# Shaping a minibinder against prostaglandin E synthase 3

A phenylalanine projects from a short helix of prostaglandin E synthase 3, the Hsp90 co-chaperone also known as p23, and a 72-residue minibinder is modelled around its ring. The structures here are computed, and every verdict reflects a prediction about the interface, with no affinity ever measured.

Target sequence: MQPASAKWYDRRDYVFIEFCVEDSKDVNVNFEKLTFSCLRGSDNFKHLNEIDLFHCIDSNDCKHKRTDRSIFCCLRKGESGQSWPRLTKERAKLNWLSVDFNNWKDWEDDSDEDMSNFDHFSEDSQNSDDEKMPDLE

Starting binder: DWERRMLLRMLRPVRMLIYEVADKLSESQRRAVIRRERKFRRRVRYASSSKYAYYRSRIMAFYYQLKEVLEQ

Predicted complex (target, then binder):
Amino acid sequence: MQPASAKWYDRRDYVFIEFCVEDSKDVNVNFEKLTFSCLRGSDNFKHLNEIDLFHCIDSNDCKHKRTDRSIFCCLRKGESGQSWPRLTKERAKLNWLSVDFNNWKDWEDDSDEDMSNFDHFSEDSQNSDDEKMPDLE
Amino acid sequence: DWERRMLLRMLRPVRMLIYEVADKLSESQRRAVIRRERKFRRRVRYASSSKYAYYRSRIMAFYYQLKEVLEQ
Repeated sequence: MQPASAKWYDRRDYVFIEFCVEDSKDVNVNFEKLTFSCLRGSDNFKHLNEIDLFHCIDSNDCKHKRTDRSIFCCLRKGESGQSWPRLTKERAKLNWLSVDFNNWKDWEDDSDEDMSNFDHFSEDSQNSDDEKMPDLE
Repeated sequence: DWERRMLLRMLRPVRMLIYEVADKLSESQRRAVIRRERKFRRRVRYASSSKYAYYRSRIMAFYYQLKEVLEQ
């Protein structure tokens, strides 16, 4: 089994991680130690990631959501306002892990917006569960 | 203001590092990191002194996040 590709970024109150697995099954996320596992939907190949985080999180206030394309995790920082220079406690060359530079924003913005955006994006529209054709002209 | 000048000087190595890692980033990632550095410069130039510790922390974290790209 191999780690899934993941990308991450942080905000004032949260760390966000996306595990890039399509059509995943049997998703399991353990926020007490950060572990992620799932089966890849196409062939049931098993993914396992073990991540020793840079700073503490409040494991009781973390959540994850599965979509057809990814599993998104929202981790509540144990100490708000601390920027994380990397996701992992130790510097390590992890070819499956990268920073999501496209999701940066200045933290003068409201952190409630961050959670609201998380709660909404996985259920909406773009993934219209079915297929195409929402628009029939 | 000495602290403001030091923060602006900290962004010079950030710009150099963006150049160094540019070929390892996608086009959208390159645009994003360039915009982020420009935004830091603008915000530091006009920030009140109460925000200097915040910007120091964010700029340092950004620098180390960019350095991770070199190690991948």

At the outset, binder residues L25, V33, F62, Q65, L66 and V69 surround that phenylalanine, the target's F101. The binder's second and third helices also cover the target's W104 and W107 and form salt bridges with its D106 and E108.

Each round makes substitutions in the template, meaning the best binder so far, and is judged against it. The template changes only where stated.

## Around the target's F101 and S83 loop

Q: Round 1 combines R35S/Q65N, in helices 2 and 3. How does the pair fare?

A: Predicted affinity decreases. Position 35 has no stable partner before or after. Binder N65 still rests against the target's W8, V99 and F101, but lacks glutamine's contact with P85 and hydrogen bond to the W84 backbone, and the binder shifts. The shorter amide may not reach as well, although its effect cannot be separated from that of R35S.

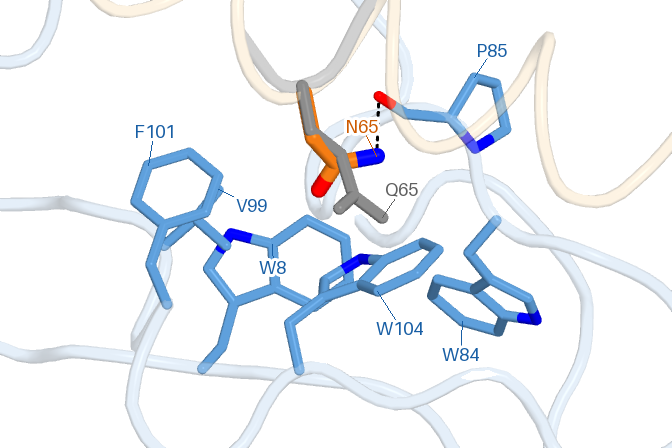
Q65N near target W8, W84, P85 and F101, with the old binder laid onto the new pose; the old side chain is gray, the new one orange and the target's residues blue. Each close-up shows one of several predicted models, with close polar atoms joined by dashes; some don't hold up in repeat predictions, and the text doesn't count them.

Q: What follows from R43K/Q65R in round 2?

A: The variant underperforms badly in silico, and no reliable binding arrangement emerges. In the template, R43 pairs with the target's D106 and E108, while Q65 lies among largely nonpolar target side chains. Lysine preserves the charge at 43, whereas arginine adds charge and length at 65. That makes Q65R the likelier cause, though neither is tested alone.

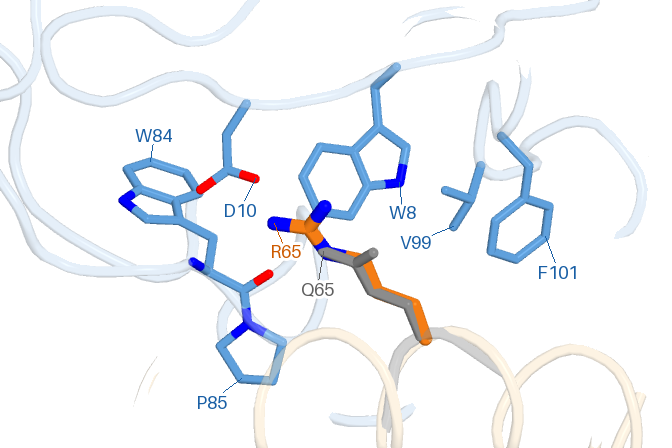
Q65R laid onto the earlier pose, beside target W8, D10, P85 and F101.

Q: Round 3 places an aromatic ring in helix 2 with V33Y. What happens?

A: The modelled interaction gets much weaker. Binder V33 sits directly against the target's F101, and with tyrosine there the complex cannot be placed with confidence. The space beside F101 probably suits a compact side chain.

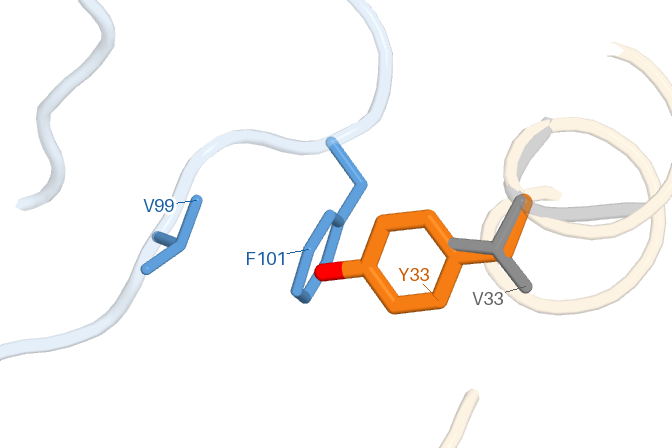
V33Y laid onto the earlier pose, with target V99 and F101.

Q: And V69L, near the end of helix 3, in round 4?

A: It underperforms in silico. Valine nestles against the target's F101, but leucine only grazes it. The binder moves, and its A61 and Y64 lose their respective contacts with the target's S83 and P85. Both side chains are hydrophobic, so shape is the likely difference.

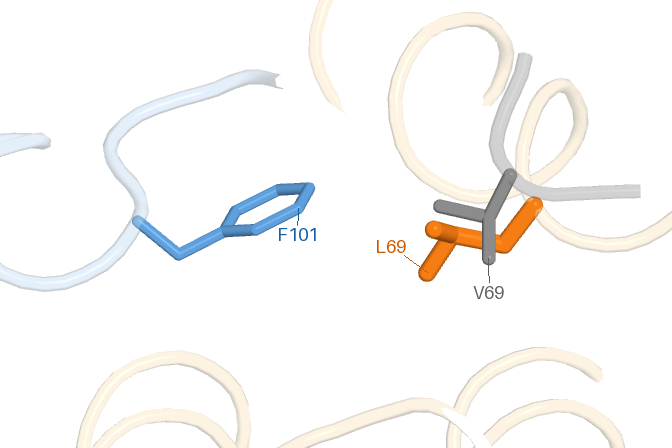
V69L beside target F101.

Q: Round 5 tries A61M, midway along helix 3. What is the effect?

A: Predicted affinity decreases sharply. The methyl group of binder A61 meets the target's S83, and the methionine variant yields no dependable pose. The helix may pass too close to this target loop to admit a long side chain.

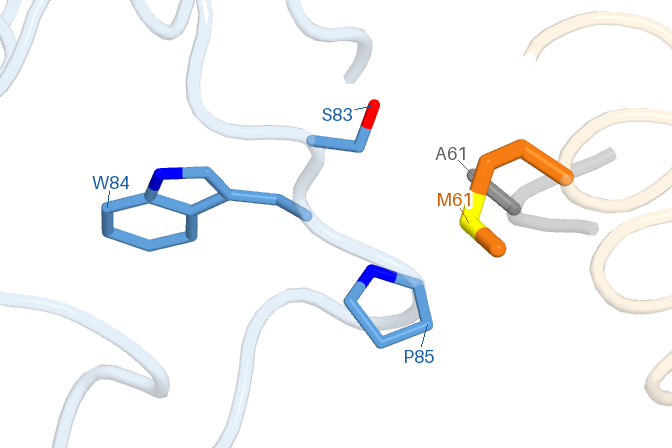
A61M with target S83, W84 and P85.

## The end of helix 3

Q: Round 6 removes a negative charge with E71S. Does the prediction move?

A: Predicted affinity is essentially unchanged. Binder E71 only skims the target's R91 and K93, and serine stays marginally in touch with K93. Such loose proximity of opposite charges seems to contribute little.

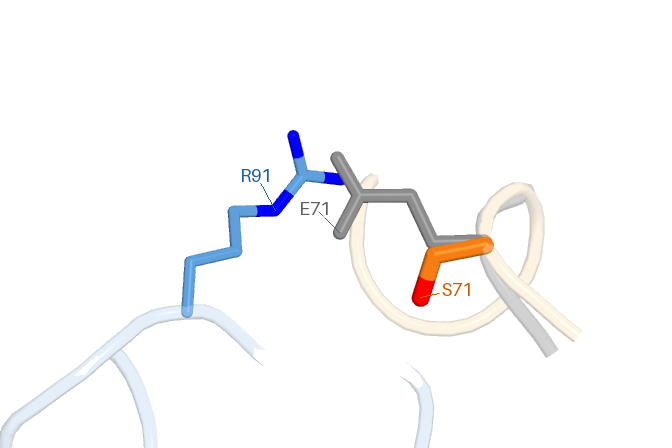
E71S near target R91.

Q: One turn back along the helix, round 7 makes E68W. How does it compare?

A: The modelled interaction gets stronger, and W68 joins the template. Glutamate hardly reaches the target's R86, R91 and A92, whereas tryptophan lies against R86, L97 and V99. Its broad ring can cover aliphatic side chains and the flank of an arginine, which plausibly explains the gain. Elsewhere, binder Q29 gains a hydrogen bond to the target's V99 backbone, while binder Q65 loses contact with the target's W8 and V99.

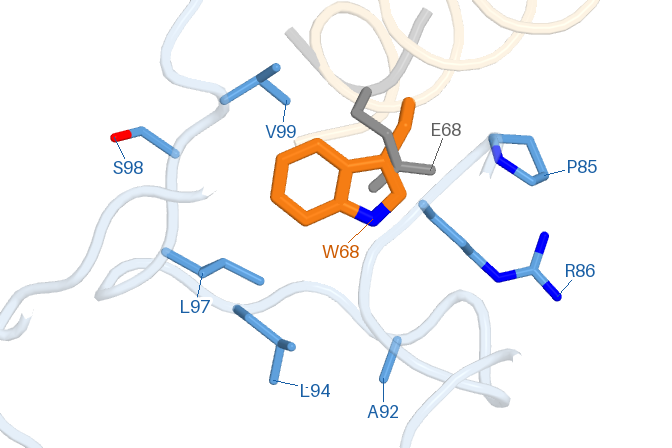
E68W among target R86, L94, L97 and V99.

## Helix 2 and the target's acidic stretch

Q: Round 8 puts a flexible side chain into helix 2 with V33M. What results?

A: There is a large decrease in predicted affinity. Valine's contact with the target's F101 gives way to a complex with no trustworthy placement. Methionine is nonpolar and can bend, yet it fares like tyrosine, suggesting that size is the constraint.

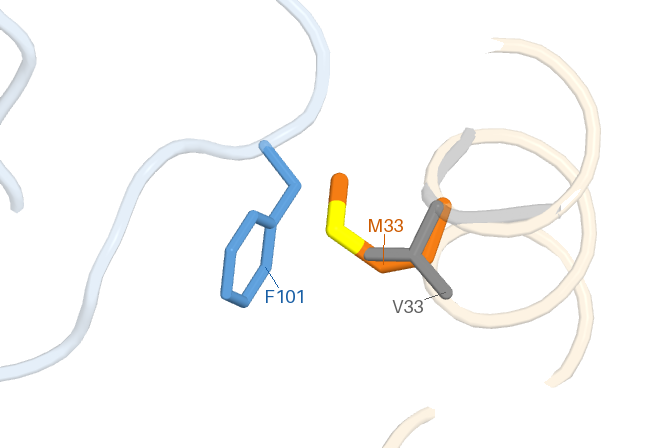
V33M laid onto the earlier pose, next to target F101.

Q: What does K51H, early in helix 3, do in round 9?

A: The variant performs about level with the template in silico, so K51 stays. Lysine both touches the target's E108 and forms a salt bridge with it, while histidine keeps only the touch. This salt bridge appears dispensable.

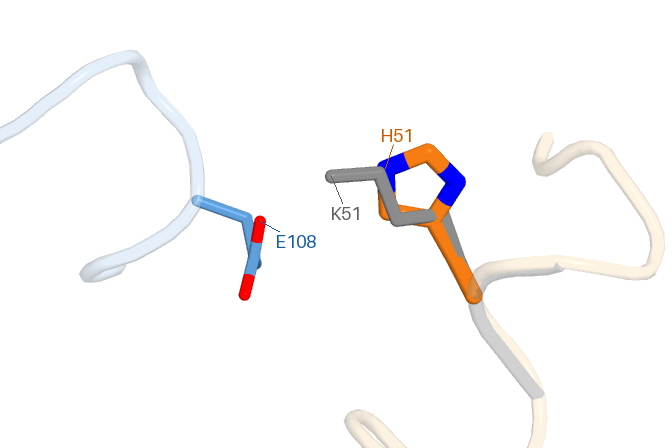
K51H and target E108, with the old binder laid onto the new pose.

Q: Round 10 adds a positive charge to helix 2 with A32R. Which way does it go?

A: The modelled interaction becomes far weaker. Alanine fits against the target's F101 and N102. Arginine leaves F101, hydrogen-bonds to the N102 backbone and pairs with the target's E131, while binder R38 pairs with the target's D135. These added contacts do not explain the drop, though exposed salt bridges to an acidic tail may be poor compensation for a close fit at F101.

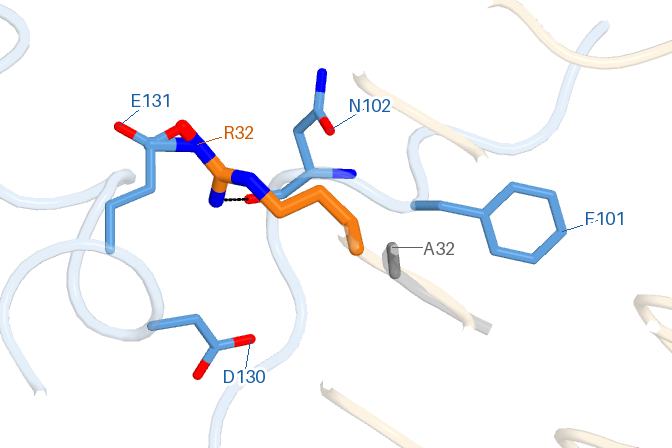
A32R with target F101, N102, D130 and E131.

Q: Further along helix 2, how does K39G fare in round 11?

A: Predicted affinity decreases. Binder K39 leans on the target's W104, and glycine makes no lasting contact. Glycine also tends to destabilize helices, so the cost could come from lost packing, a looser helix or both.

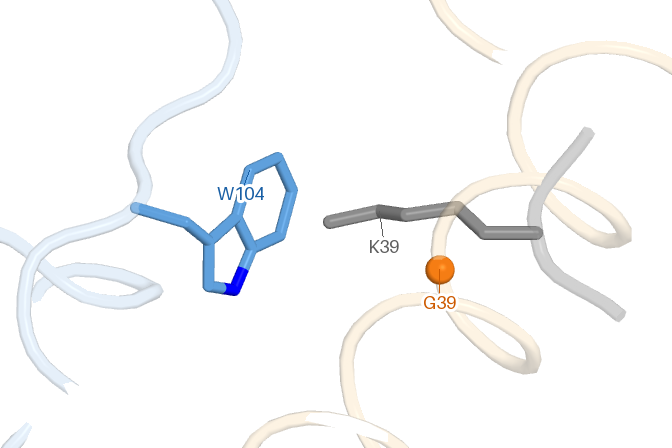
K39G beside target W104.

## The target's strand, aromatic residues and nearby loops

Q: Round 12 exchanges one hydrophobic residue for another with W68V. What is the outcome?

A: The variant underperforms by a wide margin in silico. Valine retains none of tryptophan's contacts with the target's R86, L97 and V99. The binder shifts, losing hydrogen bonds to the target's L94 and V99 backbones and bringing its own K67 near the target's like-charged R91. Position 68 apparently needs reach and surface area as well as nonpolar character.

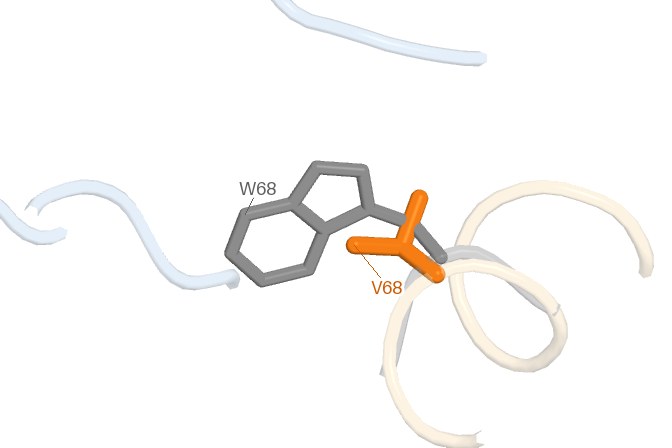
W68V, with the old binder laid onto the new pose.

Q: In round 13, V33L lengthens a side chain by one carbon. What changes?

A: The modelled interaction weakens. Leucine meets the target's W104 in place of F101, and as the binder moves, its S28 and A32 lose hold of the target's N102. The penalty is milder than for tyrosine or methionine, but every larger residue tried here trails valine, consistent with a tight space.

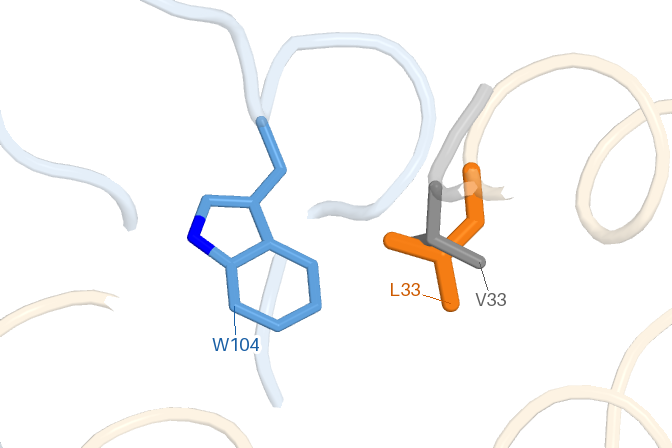
V33L and target W104, with the old binder laid onto the new pose.

Q: Round 14 makes K51Q/S57E, both in helix 3. How does this variant compare?

A: Predicted affinity goes down. Binder Q51 replaces the salt bridge to the target's E108 with a hydrogen bond. Binder E57 presses against the target's S83 and bonds to its backbone, where serine only brushes it, but binder A61 loses its own contact with that residue. Since round 9 tolerates losing the salt bridge, suspicion leans toward S57E, without proof.

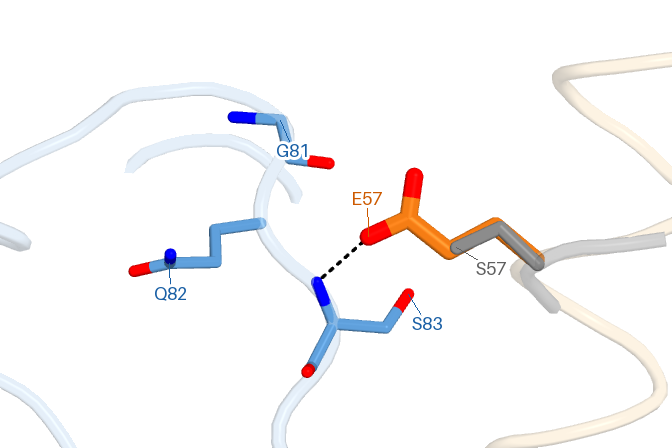
S57E with target G81, Q82 and S83.

Q: Round 15 spans helices 2 and 3 with M36 and N65, through R36M/Q65N. What happens?

A: The pair outperforms the template in silico, and both substitutions are kept. Binder R36 touches the target's W104 and hydrogen-bonds to its F101 backbone, whereas methionine lies along the target's W104, K105 and D106. In this template Q65 meets only the target's W84 and P85; asparagine contacts W8, V99 and F101 and bonds to the P85 backbone. The binder resettles, and its R58 gains a salt bridge to the target's D10.

Q65N also belongs to the pair that underperforms in round 1, with another partner and template. Its value may depend on context, or R36M may supply the gain; no variant isolates either.

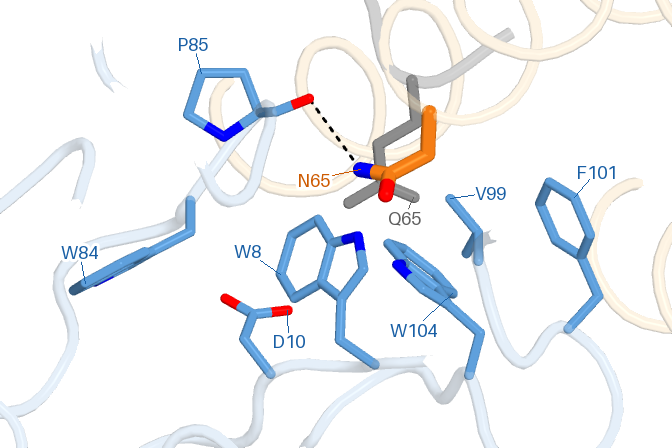
Q65N among target W8, W84, P85, V99 and F101.

## Helix 1 and the flanks of the interface

Q: Round 16 makes L8E in the binder's first helix. What is the effect?

A: Predicted affinity increases, and E8 is carried forward. Neither leucine nor glutamate holds a contact with the target, and the new touch between binder Q72 and target K93 offers no clear explanation. An acid might stabilize this arginine-rich helix, but that is conjecture.

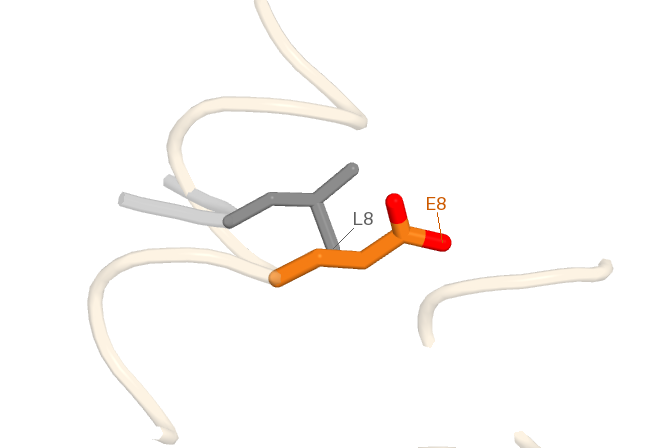
L8E on the binder, with no target residue near enough to be drawn.

Q: Round 17 alters helix 2 with R38P/R43F. How does it fare?

A: The modelled interaction gets substantially weaker, and the pose changes. Proline gives up the contact that binder R38 makes with the target's M133. Binder F43 still touches the target's D106 but cannot form arginine's salt bridges to D106 and D109. A proline-distorted helix and lost charge pairing are both credible causes, and this round cannot distinguish them.

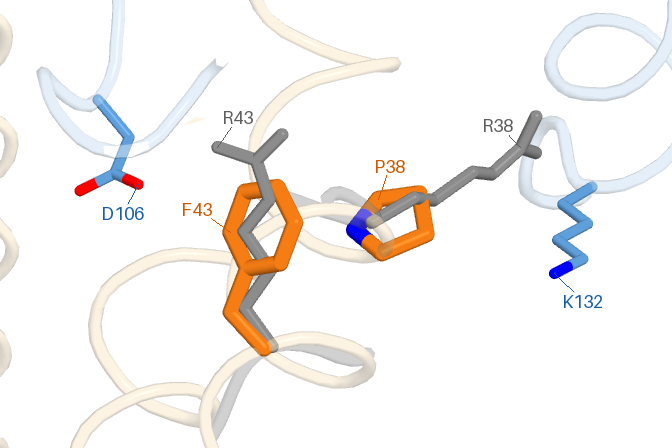
R38P/R43F near target D106 and K132, with the old binder laid onto the new pose.

Q: What comes of M36R/W68K in round 18?

A: Predicted affinity decreases steeply, and the binder has no well-defined position. The pair removes the methionine lying along the target's W104 to D106, along with the tryptophan that now covers its R86, L94 and L97. Lysine would also bring positive charge near R86. Round 12 suggests that losing W68 could suffice, but the share due to M36R is unknown.

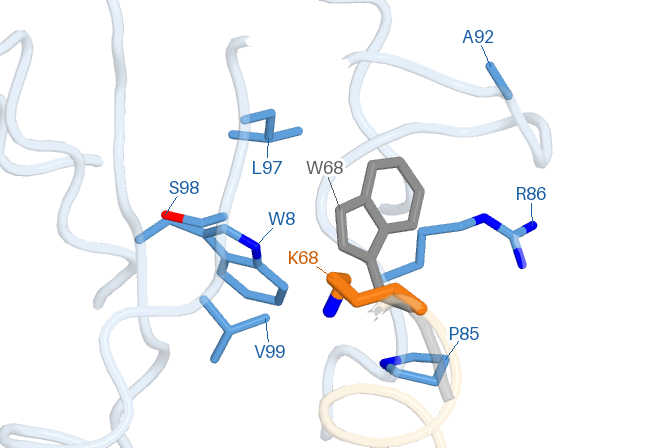
W68K laid onto the earlier pose, with target R86, L97 and V99.

Q: Round 19 puts a neutral amide in helix 2 with K39N. What is the result?

A: The modelled interaction holds roughly steady, and the template keeps K39. That lysine now forms a salt bridge with the target's D109, and asparagine substitutes a hydrogen bond. The binder shifts and its R43 loses a salt bridge to the target's D106, with little net effect. Taken with K39G on an earlier template, this suggests that having a side chain here matters more than having a charge.

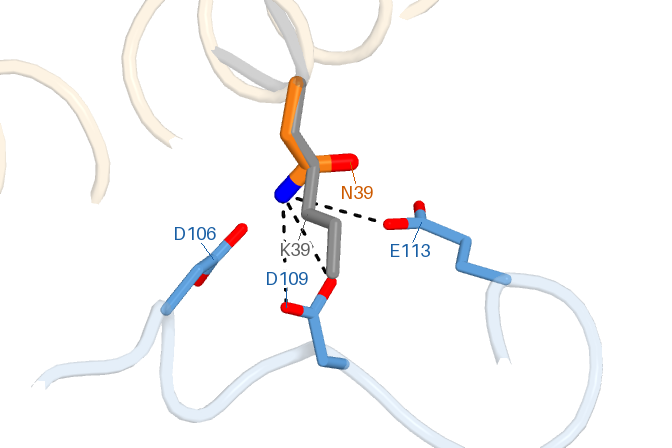
K39N near target D106, D109 and E113, with the old binder laid onto the new pose.

## The whole interface

The best design is the template from round 16. It carries L8E/R36M/Q65N/E68W and far outperforms the starting binder in silico, with a confidently predicted interface.

Final binder: DWERRMLERMLRPVRMLIYEVADKLSESQRRAVIRMERKFRRRVRYASSSKYAYYRSRIMAFYYNLKWVLEQ

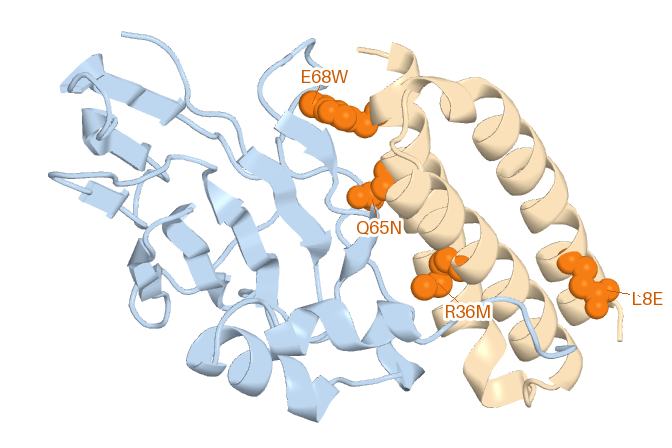
The final complex, with the target pale blue, the binder pale orange and the side chains that differ from the start as orange spheres.

The predictions favor a closely fitted, mostly hydrophobic cradle for the target's F101, built from binder L25, Q29, V33, F62, N65, L66 and V69. Valine is preferred at 33 and 69, and alanine over the long replacements tried at 32 and 61. Bulk is rewarded at binder position 68, where tryptophan covers the target's R86, L94 and L97. Binder M36 and N65 are favored as a pair, with methionine joining F40, R58 and F62 around the target's W104.

Toward the target's acidic D106, E108 and D109, the favored design keeps basic side chains, although binder positions 39 and 51 each tolerate a polar replacement that stays in contact. Away from the interface, glutamate is favored at binder position 8 for reasons the contacts leave open. The predictions argue against crowding the target's F101 or S83 loop, shrinking binder W68, and putting glycine, or probably proline, in helix 2. They also caution against trading a close nonpolar fit for extra salt bridges at the edge of the site.